Researcher: The target is a DUF5082 domain-containing protein from Butyrivibrio, and the binder is a 118-residue nanobody.

Target sequence: MNRSDKRSEIKKLDEQIKEFEAKIFKLEETYKEVKIHYNNIIKKVYEPQKAYDMSPFAVCGKEAQAEAEKYKERIVTELEKSLSDTSKFLSQIVVIKEKILKEKKDCEDKKKALETELDTIS

Starting nanobody: QVQLQESGGGLVQAGGSLRLSCTTSGFTFSILYVSWFRQAPGEEREFVGRIYGNIRYTRYADSVKGRFTISRDNAKNTFYLQMNSLKTEDTAVYYCAAEDITTDYEYWGQGTQVTVSS

Computed backbone of the complex, before any changes:
Amino acid sequence: MNRSDKRSEIKKLDEQIKEFEAKIFKLEETYKEVKIHYNNIIKKVYEPQKAYDMSPFAVCGKEAQAEAEKYKERIVTELEKSLSDTSKFLSQIVVIKEKILKEKKDCEDKKKALETELDTIS
Amino acid sequence: QVQLQESGGGLVQAGGSLRLSCTTSGFTFSILYVSWFRQAPGEEREFVGRIYGNIRYTRYADSVKGRFTISRDNAKNTFYLQMNSLKTEDTAVYYCAAEDITTDYEYWGQGTQVTVSS
Repeated sequence: MNRSDKRSEIKKLDEQIKEFEAKIFKLEETYKEVKIHYNNIIKKVYEPQKAYDMSPFAVCGKEAQAEAEKYKERIVTELEKSLSDTSKFLSQIVVIKEKILKEKKDCEDKKKALETELDTIS
Repeated sequence: QVQLQESGGGLVQAGGSLRLSCTTSGFTFSILYVSWFRQAPGEEREFVGRIYGNIRYTRYADSVKGRFTISRDNAKNTFYLQMNSLKTEDTAVYYCAAEDITTDYEYWGQGTQVTVSS
């Protein structure tokens, strides 16, 4: 590879690195936004709903309390499913970001090697 | 309230196999990932591998790729590190660590000793 080819490849690698940086930034913004929403749902919805005491319904009879407990269990189960789906999405974002970081690192290493070759002609 | 406990360490001959366990308490849906690390005396802690929570993606350090496998048993709240074709260089204290989405804390076990003899 002559000097002109090396400079052209460095420019191509720079473009790829910038594209990876933009993707990483977008992934990080999405992760932060979704994580805030996830944590708010846990703190403001899931935890209070799970802790809600249905024993006062016993005043209306044990059957009424049992129905209230069943309803609560259905709601908690649906919340847990939603939270699990969201945590899966967050895990996928992290995996994708890590793959892009590796690809960016590989491009940076190739660029550094080419730059060193250009600088060491003597 | 999140606790991790490693088990299954011990003495094994080179070329042998060993399975480590990392048992979690209270974790089900909020685990982002579980990682295995190891540390030999006088050395920095080294990444071994990672399994991502609710997806079946794993990643390994080059030094163990092809020999070690991480898996999960959700019914037992347990993560496994299967170590095959062990080398004396694998001798270390092995740690599991978990990242929980709801906190910024990384939770660590106490470690389990693995000693590989020639």

How does the starting design sit?

Modeller: Every structure and binding effect here is a computational prediction, with no experimental measurement behind it. Numbering is sequential along each chain, not an antibody scheme.

All three CDR loops meet a helical surface. In CDR1, Phe29 rests against target Tyr46, Leu83 and Ser84, and Leu32 against target Leu90, Ser91 and Val94. In CDR2, Tyr52, Asn54, Ile55 and Tyr57 follow the target helix from Ser87 to Lys99, while Arg50 and Arg59 form salt bridges with target Glu98. In CDR3, Ile101 lies against target Tyr38, Ser87 and Leu90, and Asp104 pairs with target Lys35. This is our first incumbent, meaning the best design so far, on which each round builds.

Researcher: What does F29V/I101Y do to binding?

Modeller: Negative, and strongly so in the prediction. Phe29 and Ile101 both cover hydrophobic parts of the target, and the variant cannot be placed reliably. Valine may fall short of target Tyr46 and Leu83, or tyrosine may crowd target Tyr38, but the two effects cannot be separated.

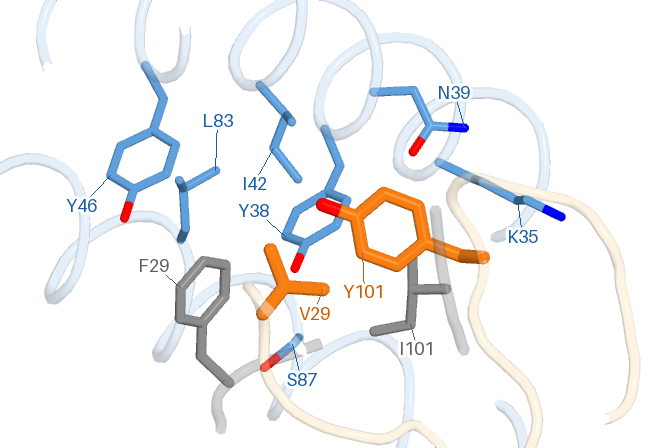
F29V/I101Y laid onto the earlier pose, with old side chains gray, new ones orange, and target residues including Tyr38, Tyr46 and Leu83 blue. Dashes in these pictures mark polar contacts in a single prediction; a bond that most other predictions lack is treated as absent in the text.

Researcher: Does Y52R/T102Y improve recognition of the target?

Modeller: No, predicted recognition is far worse, with no dependable pose. Tyr52 covers target Val94 and Val95 and hydrogen-bonds to Glu98, whereas Thr102 only grazes target Tyr38, Asn39 and Ile42. Arginine could pair with the glutamate but may cover the valines poorly, and the new tyrosine may be too large.

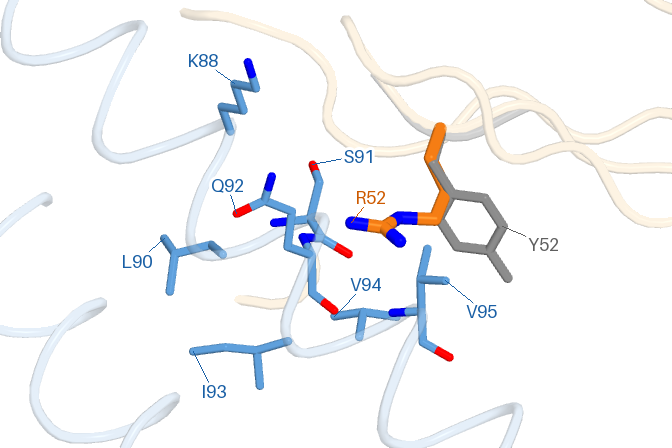
Y52R overlaid on the earlier pose, near target Ser91, Val94 and Val95.

Researcher: After N54H/I55Q, how does the binder compare with the incumbent?

Modeller: It is predicted to bind worse. Asn54 hydrogen-bonds to target Ser87, and Ile55 lies along target Lys88, Ser91 and Gln92. The variant's placement is uncertain. Histidine might miss that bond, or polar glutamine might suit the lysine's carbon chain less well than isoleucine does.

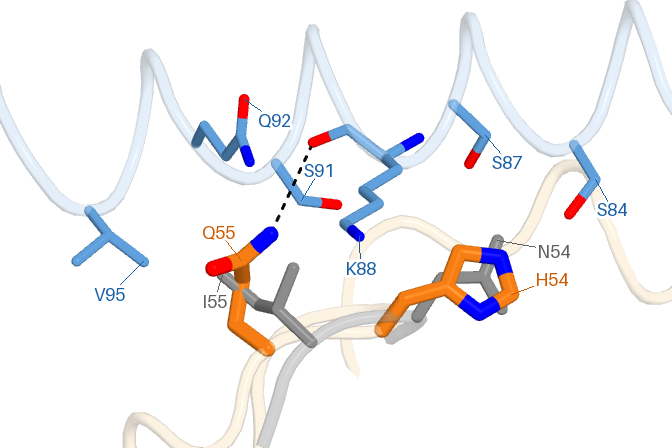
N54H/I55Q beside target Ser87, Lys88, Ser91 and Gln92.

Researcher: Is binding increased, decreased or unchanged by I55L/I101Y?

Modeller: Sharply decreased, by prediction, and no clear pose emerges. Leucine keeps binder position 55 hydrophobic but changes the shape offered to target Lys88. Tyr101 now appears in two poor variants, which casts suspicion on its bulk near target Tyr38 and Leu90 without isolating it.

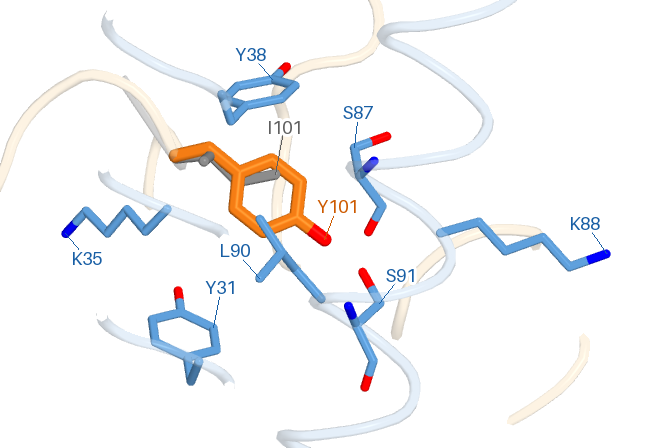
I101Y superimposed on the earlier pose, near target Tyr38, Ser87 and Leu90.

Researcher: Is the S30P variant a stronger or weaker binder than the incumbent?

Modeller: Much weaker, as modelled. Ser30 only brushes target Tyr38, so that contact hardly explains why the variant lacks a reliable pose. Proline restricts the backbone and removes its amide hydrogen, which may distort CDR1 next to binder Phe29.

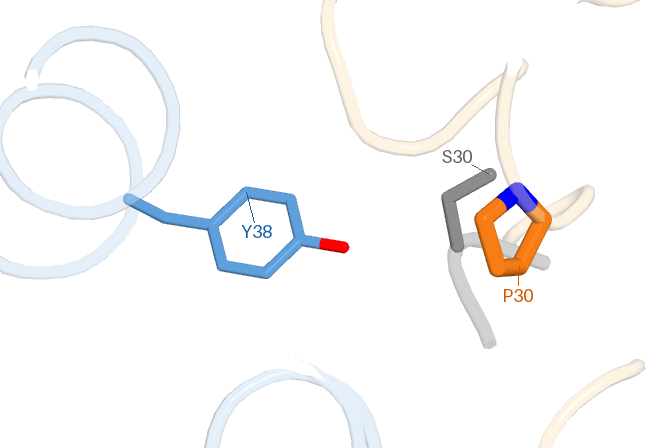
S30P beside target Tyr38.

Researcher: True or false: with F29L/I55T, the binder no longer binds as well as the incumbent.

Modeller: True, it is expected to bind far less well, and its position is unresolved. The edits remove the ring that meets target Tyr46 and Leu83 and shorten the side chain lying along target Lys88. Reduced hydrophobic coverage is a plausible cause, though neither edit can be singled out.

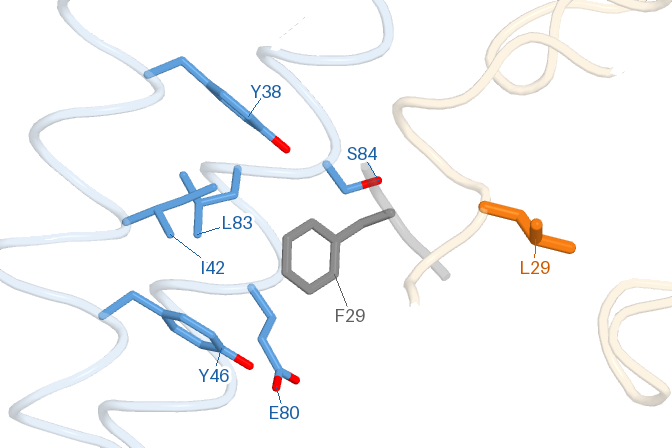
F29L laid onto the earlier pose, near target Ile42, Tyr46 and Leu83.

Researcher: What is the effect of I31L/G53K?

Modeller: Negative, by a large predicted margin. Ile31 has no consistent target contact, Gly53 scarcely reaches target Ser91, and the variant has no trustworthy pose. The contacts say little, but a long, charged lysine replacing glycine could disturb CDR2.

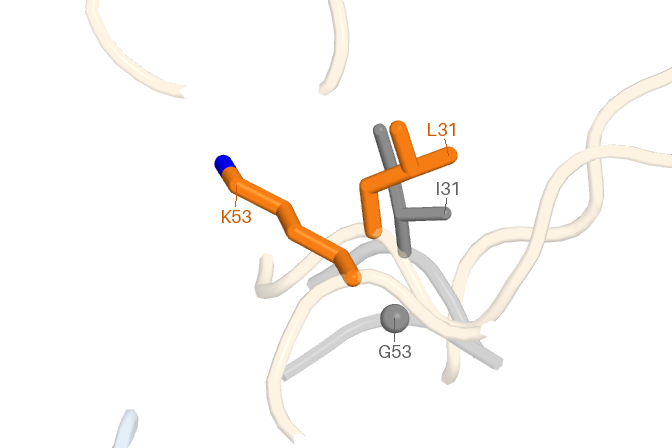
I31L/G53K overlaid on the earlier pose, with no target residue close enough to draw.

Researcher: Does I101N give better recognition?

Modeller: No, computed recognition worsens greatly. Ile101 fits against target Tyr38, Ser87 and Leu90, and with asparagine no convincing arrangement remains. The two side chains are similar in size, so this single edit suggests that the patch needs a nonpolar partner.

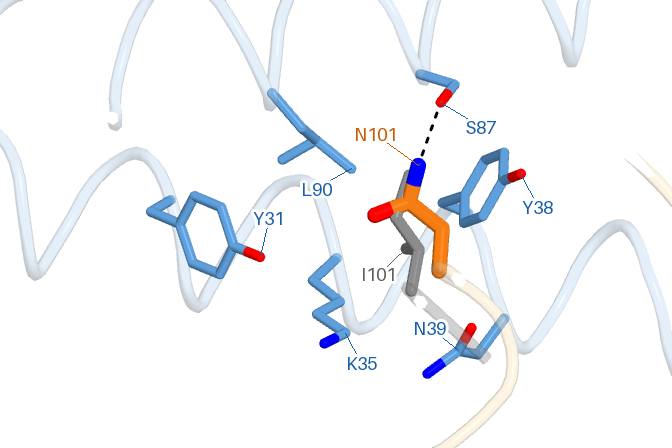
I101N among target Tyr38, Ser87 and Leu90.

Researcher: How does binding compare with the incumbent following Y57F?

Modeller: It is predicted to be comparable. Phenylalanine lies against target Val95 and Lys99 just as tyrosine does, so the hydroxyl seems dispensable. The edit is not kept, and the starting design remains the incumbent.

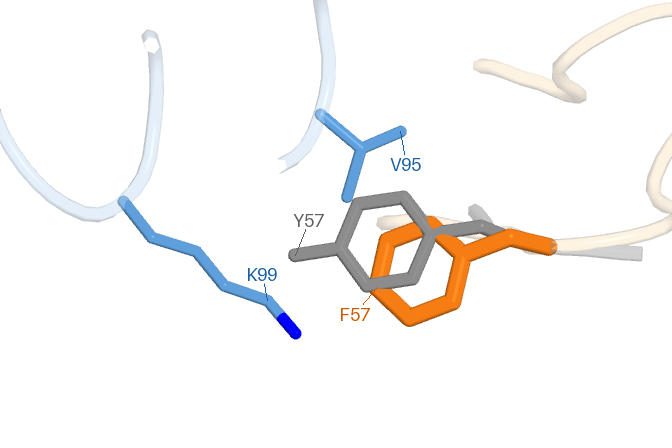
Y57F beside target Val95 and Lys99.

Researcher: Would you class binding with R56G/T102V as increased, decreased or unchanged?

Modeller: Increased in the prediction, so both edits enter the incumbent. Binder position 56 has no lasting target contact before or after, and Val102 skims target Tyr38, Asn39 and Ile42 as threonine does. The contacts leave the gain unexplained, though glycine might ease a turn in CDR2.

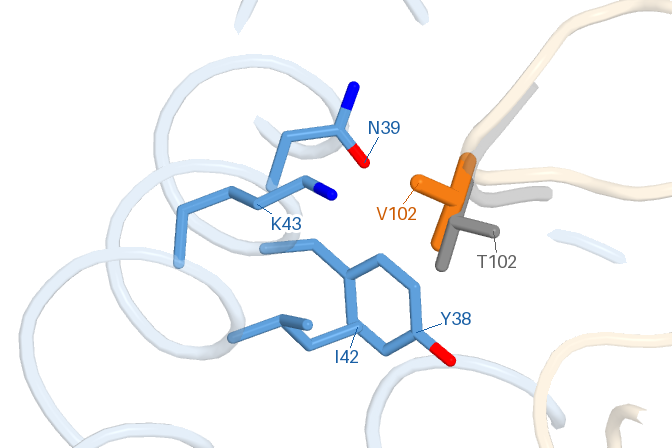
T102V near target Tyr38, Asn39, Ile42 and Lys43.

Researcher: Does L32E/N54D make a stronger or weaker binder than this incumbent?

Modeller: A far weaker one, computationally, without a settled pose. Leu32 contacts target Tyr31, Leu90, Ser91 and Val94, a largely nonpolar patch where burying glutamate would probably be costly. Asn54 leans on target Lys88, but any attraction aspartate has for that lysine does not rescue the pair.

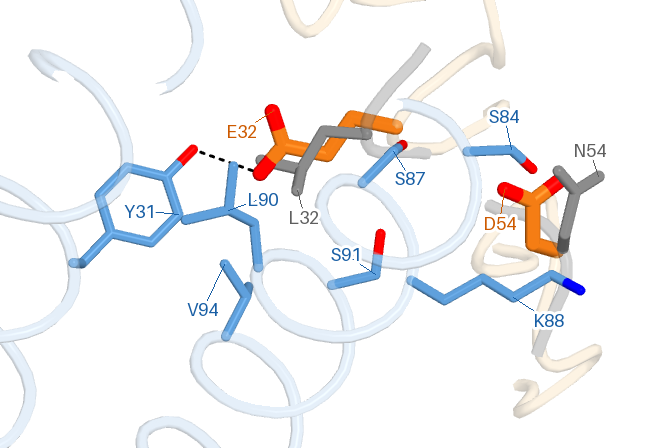
L32E/N54D near target Tyr31, Lys88, Leu90 and Val94.

Researcher: True or false: G53A/V102T leaves binding below the incumbent's.

Modeller: False, modelled binding is about as good. Ala53 gives up glycine's faint contact with target Ser91. The Thr102 backbone gains a hydrogen bond to target Asn39, and Asn54 one to target Ser87. Meanwhile, Leu32 loses its backbone bond to target Ser91, and Tyr52 its packing against target Glu98. These shifts may cancel, and the incumbent stays.

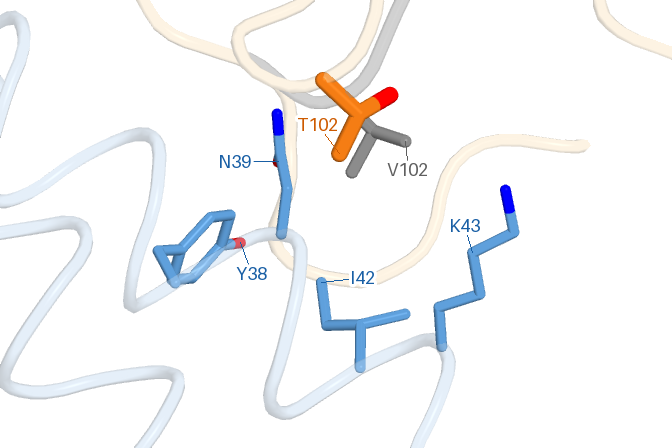
V102T beside target Tyr38, Asn39 and Ile42.

Researcher: How does F29L/L32F affect binding?

Modeller: Neutral is the prediction, so neither edit is kept. Leu29 retains target Tyr46 and Leu83 and adds Ile42, while Phe32 covers the same patch as leucine. Both lose their backbone hydrogen bonds, but Asn54 gains bonds to target Ser87 and Ser91, and Val102 settles against target Ile42. Together, these hydrophobic swaps appear tolerable, which hints that I55T contributes to the earlier F29L/I55T loss.

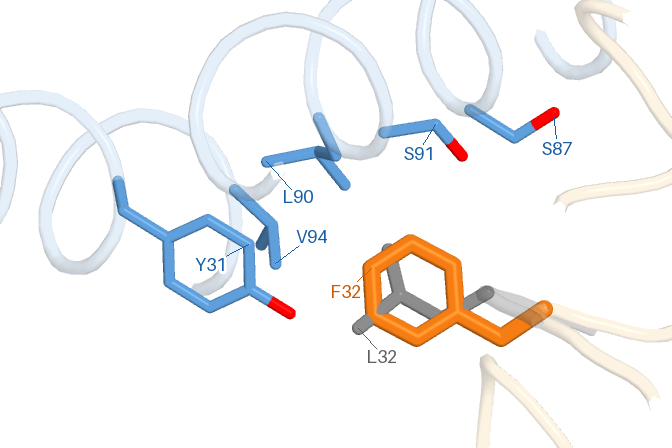
L32F among target Tyr31, Leu90, Ser91 and Val94.

Researcher: Is the target recognized better with R50H/I101F?

Modeller: No, predicted recognition worsens. Arg50's salt bridge with target Glu98 dwindles to a glancing contact from histidine. Phe101 keeps target Tyr38 and Leu90 and trades Ser87 for Lys35, which its backbone also hydrogen-bonds to. Binder Leu32 shifts from target Ser91 and Val94 toward Ser87. Either the lost charge pair or displacement by the larger ring could be responsible.

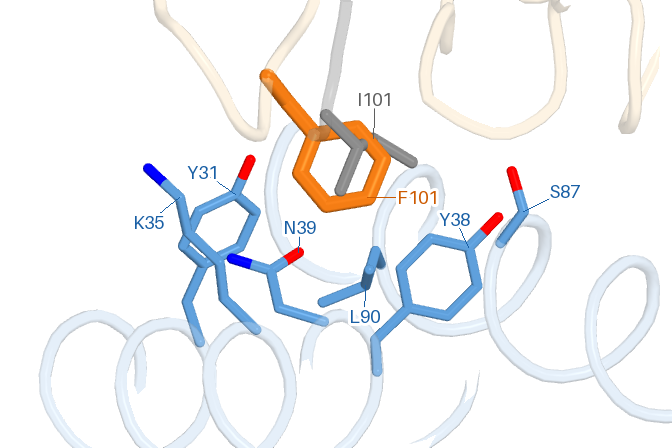
I101F near target Lys35, Tyr38 and Leu90.

Researcher: Where does L32P/V102A leave the binder relative to the incumbent?

Modeller: It is computed to bind far worse. Pro32 abandons leucine's packing with target Tyr31, Leu90 and Val94 and its backbone bond to Ser91. Ala102 gains a backbone bond to target Asn39, and Asn54 gains bonds to target Ser87 and Ser91. These polar additions apparently cannot make up for the uncovered hydrophobic patch.

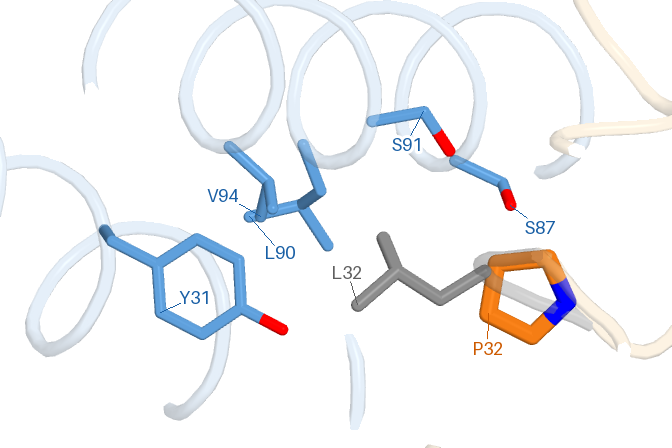
L32P near target Ser87, Leu90, Ser91 and Val94.

Researcher: Classify binding after N54Q/D104G: increased, decreased or unchanged?

Modeller: Increased, as predicted here, and both edits are carried forward. The longer Gln54 keeps target Lys88, adds packing with Ser87 and reaches Ser84 with a hydrogen bond. Gly104 gives up aspartate's salt bridge to target Lys35, so that pair appears expendable. Val102 gains a backbone bond to target Asn39, while Leu32 loses its own to target Ser91. Neither edit can take sole credit.

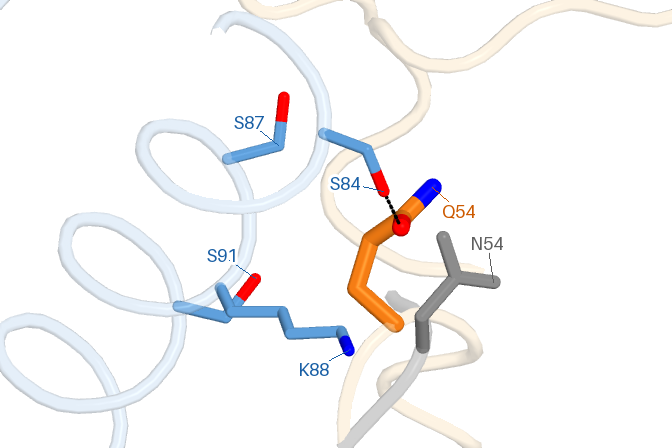
N54Q beside target Ser84, Ser87 and Lys88.

Researcher: On this new incumbent, does I101N give a stronger or weaker binder?

Modeller: Much weaker again in the prediction, with no reliable placement. Here Ile101 meets target Tyr38, Ser87 and Leu90 and has a backbone bond to Lys35. The same result in two backgrounds strengthens the inference that a polar amide suits this site poorly.

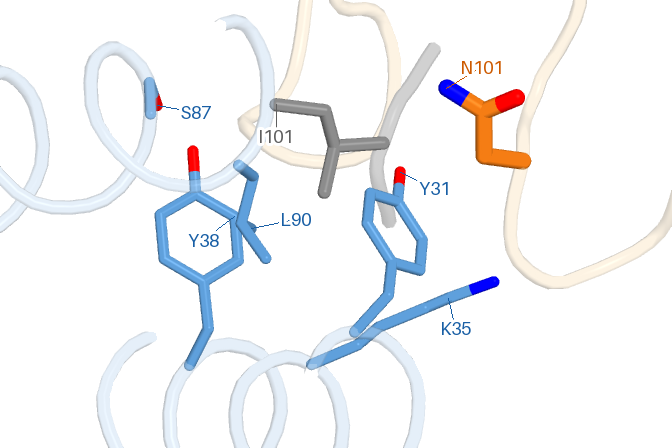
I101N laid onto the earlier pose, near target Lys35, Tyr38 and Leu90.

Researcher: True or false: with G53A alone, the binder falls short of the incumbent.

Modeller: False, it is predicted to bind better and becomes the incumbent. Neither glycine nor alanine touches the target consistently here. Gln54 loses its bond to target Ser84 and Ile101 its contact with target Leu90, so the contacts do not explain the gain. Alanine may steady CDR2, although its earlier pairing with V102T brings no net benefit.

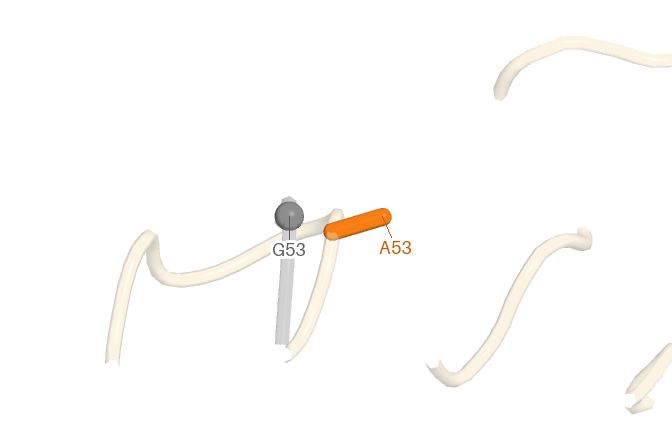
G53A, with no target residue near enough to be shown.

Researcher: What is the effect of Q54N/V102T?

Modeller: Negative, as modelled, so the incumbent stands. Asn54 keeps target Ser87 and Lys88 and adds a hydrogen bond to the serine, while Thr102 keeps target Asn39 and adds Tyr38. However, binder Phe27 loses target Tyr46 and Glu47, and binder Phe29 loses target Ile42. The local gains may come at the cost of CDR1 packing.

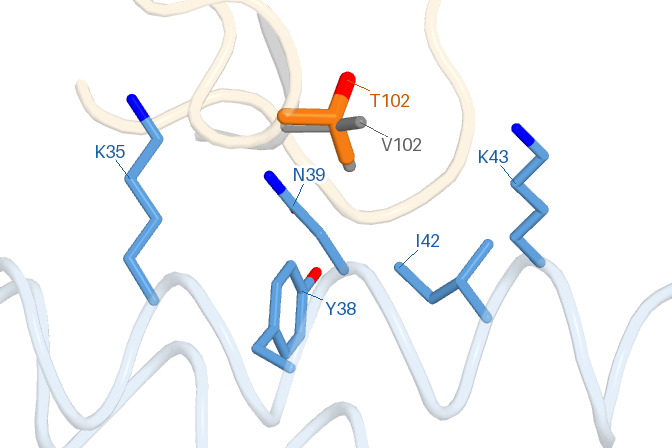
V102T near target Lys35, Tyr38, Asn39 and Ile42.

Researcher: Which design is best overall?

Modeller: The one carrying G53A/N54Q/R56G/T102V/D104G. It is predicted to bind far better than the start, and its interface is modelled with confidence.

Final sequence: QVQLQESGGGLVQAGGSLRLSCTTSGFTFSILYVSWFRQAPGEEREFVGRIYAQIGYTRYADSVKGRFTISRDNAKNTFYLQMNSLKTEDTAVYYCAAEDIVTGYEYWGQGTQVTVSS

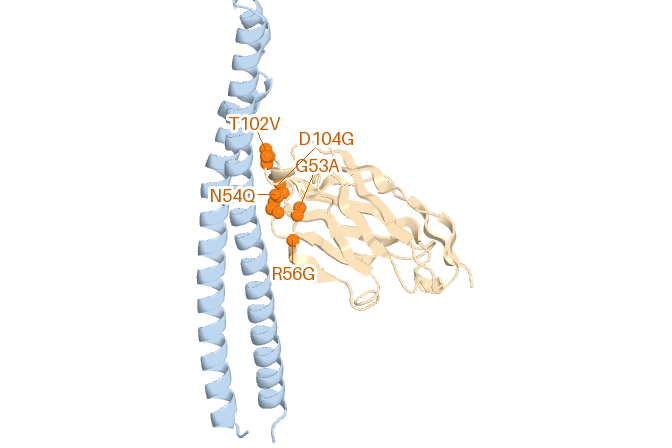
The whole final complex, with the target pale blue, the binder pale orange and side chains that differ from the start as orange spheres.

Researcher: What does this target want from a binder?

Modeller: The predictions favor well-fitted hydrophobic side chains along its helices. The clearest case is binder Ile101 against target Tyr38 and Ser87. In CDR1, Phe27 meets target Tyr46 and Glu47, Phe29 covers target Ile42, Tyr46 and Leu83, and Leu32 meets target Ser91 and Val94. Leucine at binder position 29 with phenylalanine at 32 is also tolerated.

In CDR2, they favor keeping Ile55 along target Lys88, aromatic rings at 52 and 57 around target Val95, and partners for target Glu98, which in the final design are Tyr52 and Arg59. They also favor the binder's Ala53, Gly56 with Val102, and Gln54 with Gly104, perhaps partly through loop shape.

They argue against asparagine at binder position 101 and proline at 30. On the weaker evidence of paired edits, they also disfavor aromatics at 101, charge or proline at 32, polar residues at 55, lysine at 53, and replacing Tyr52 or Arg50. Extra hydrogen bonds are not expected to help when they cost hydrophobic packing.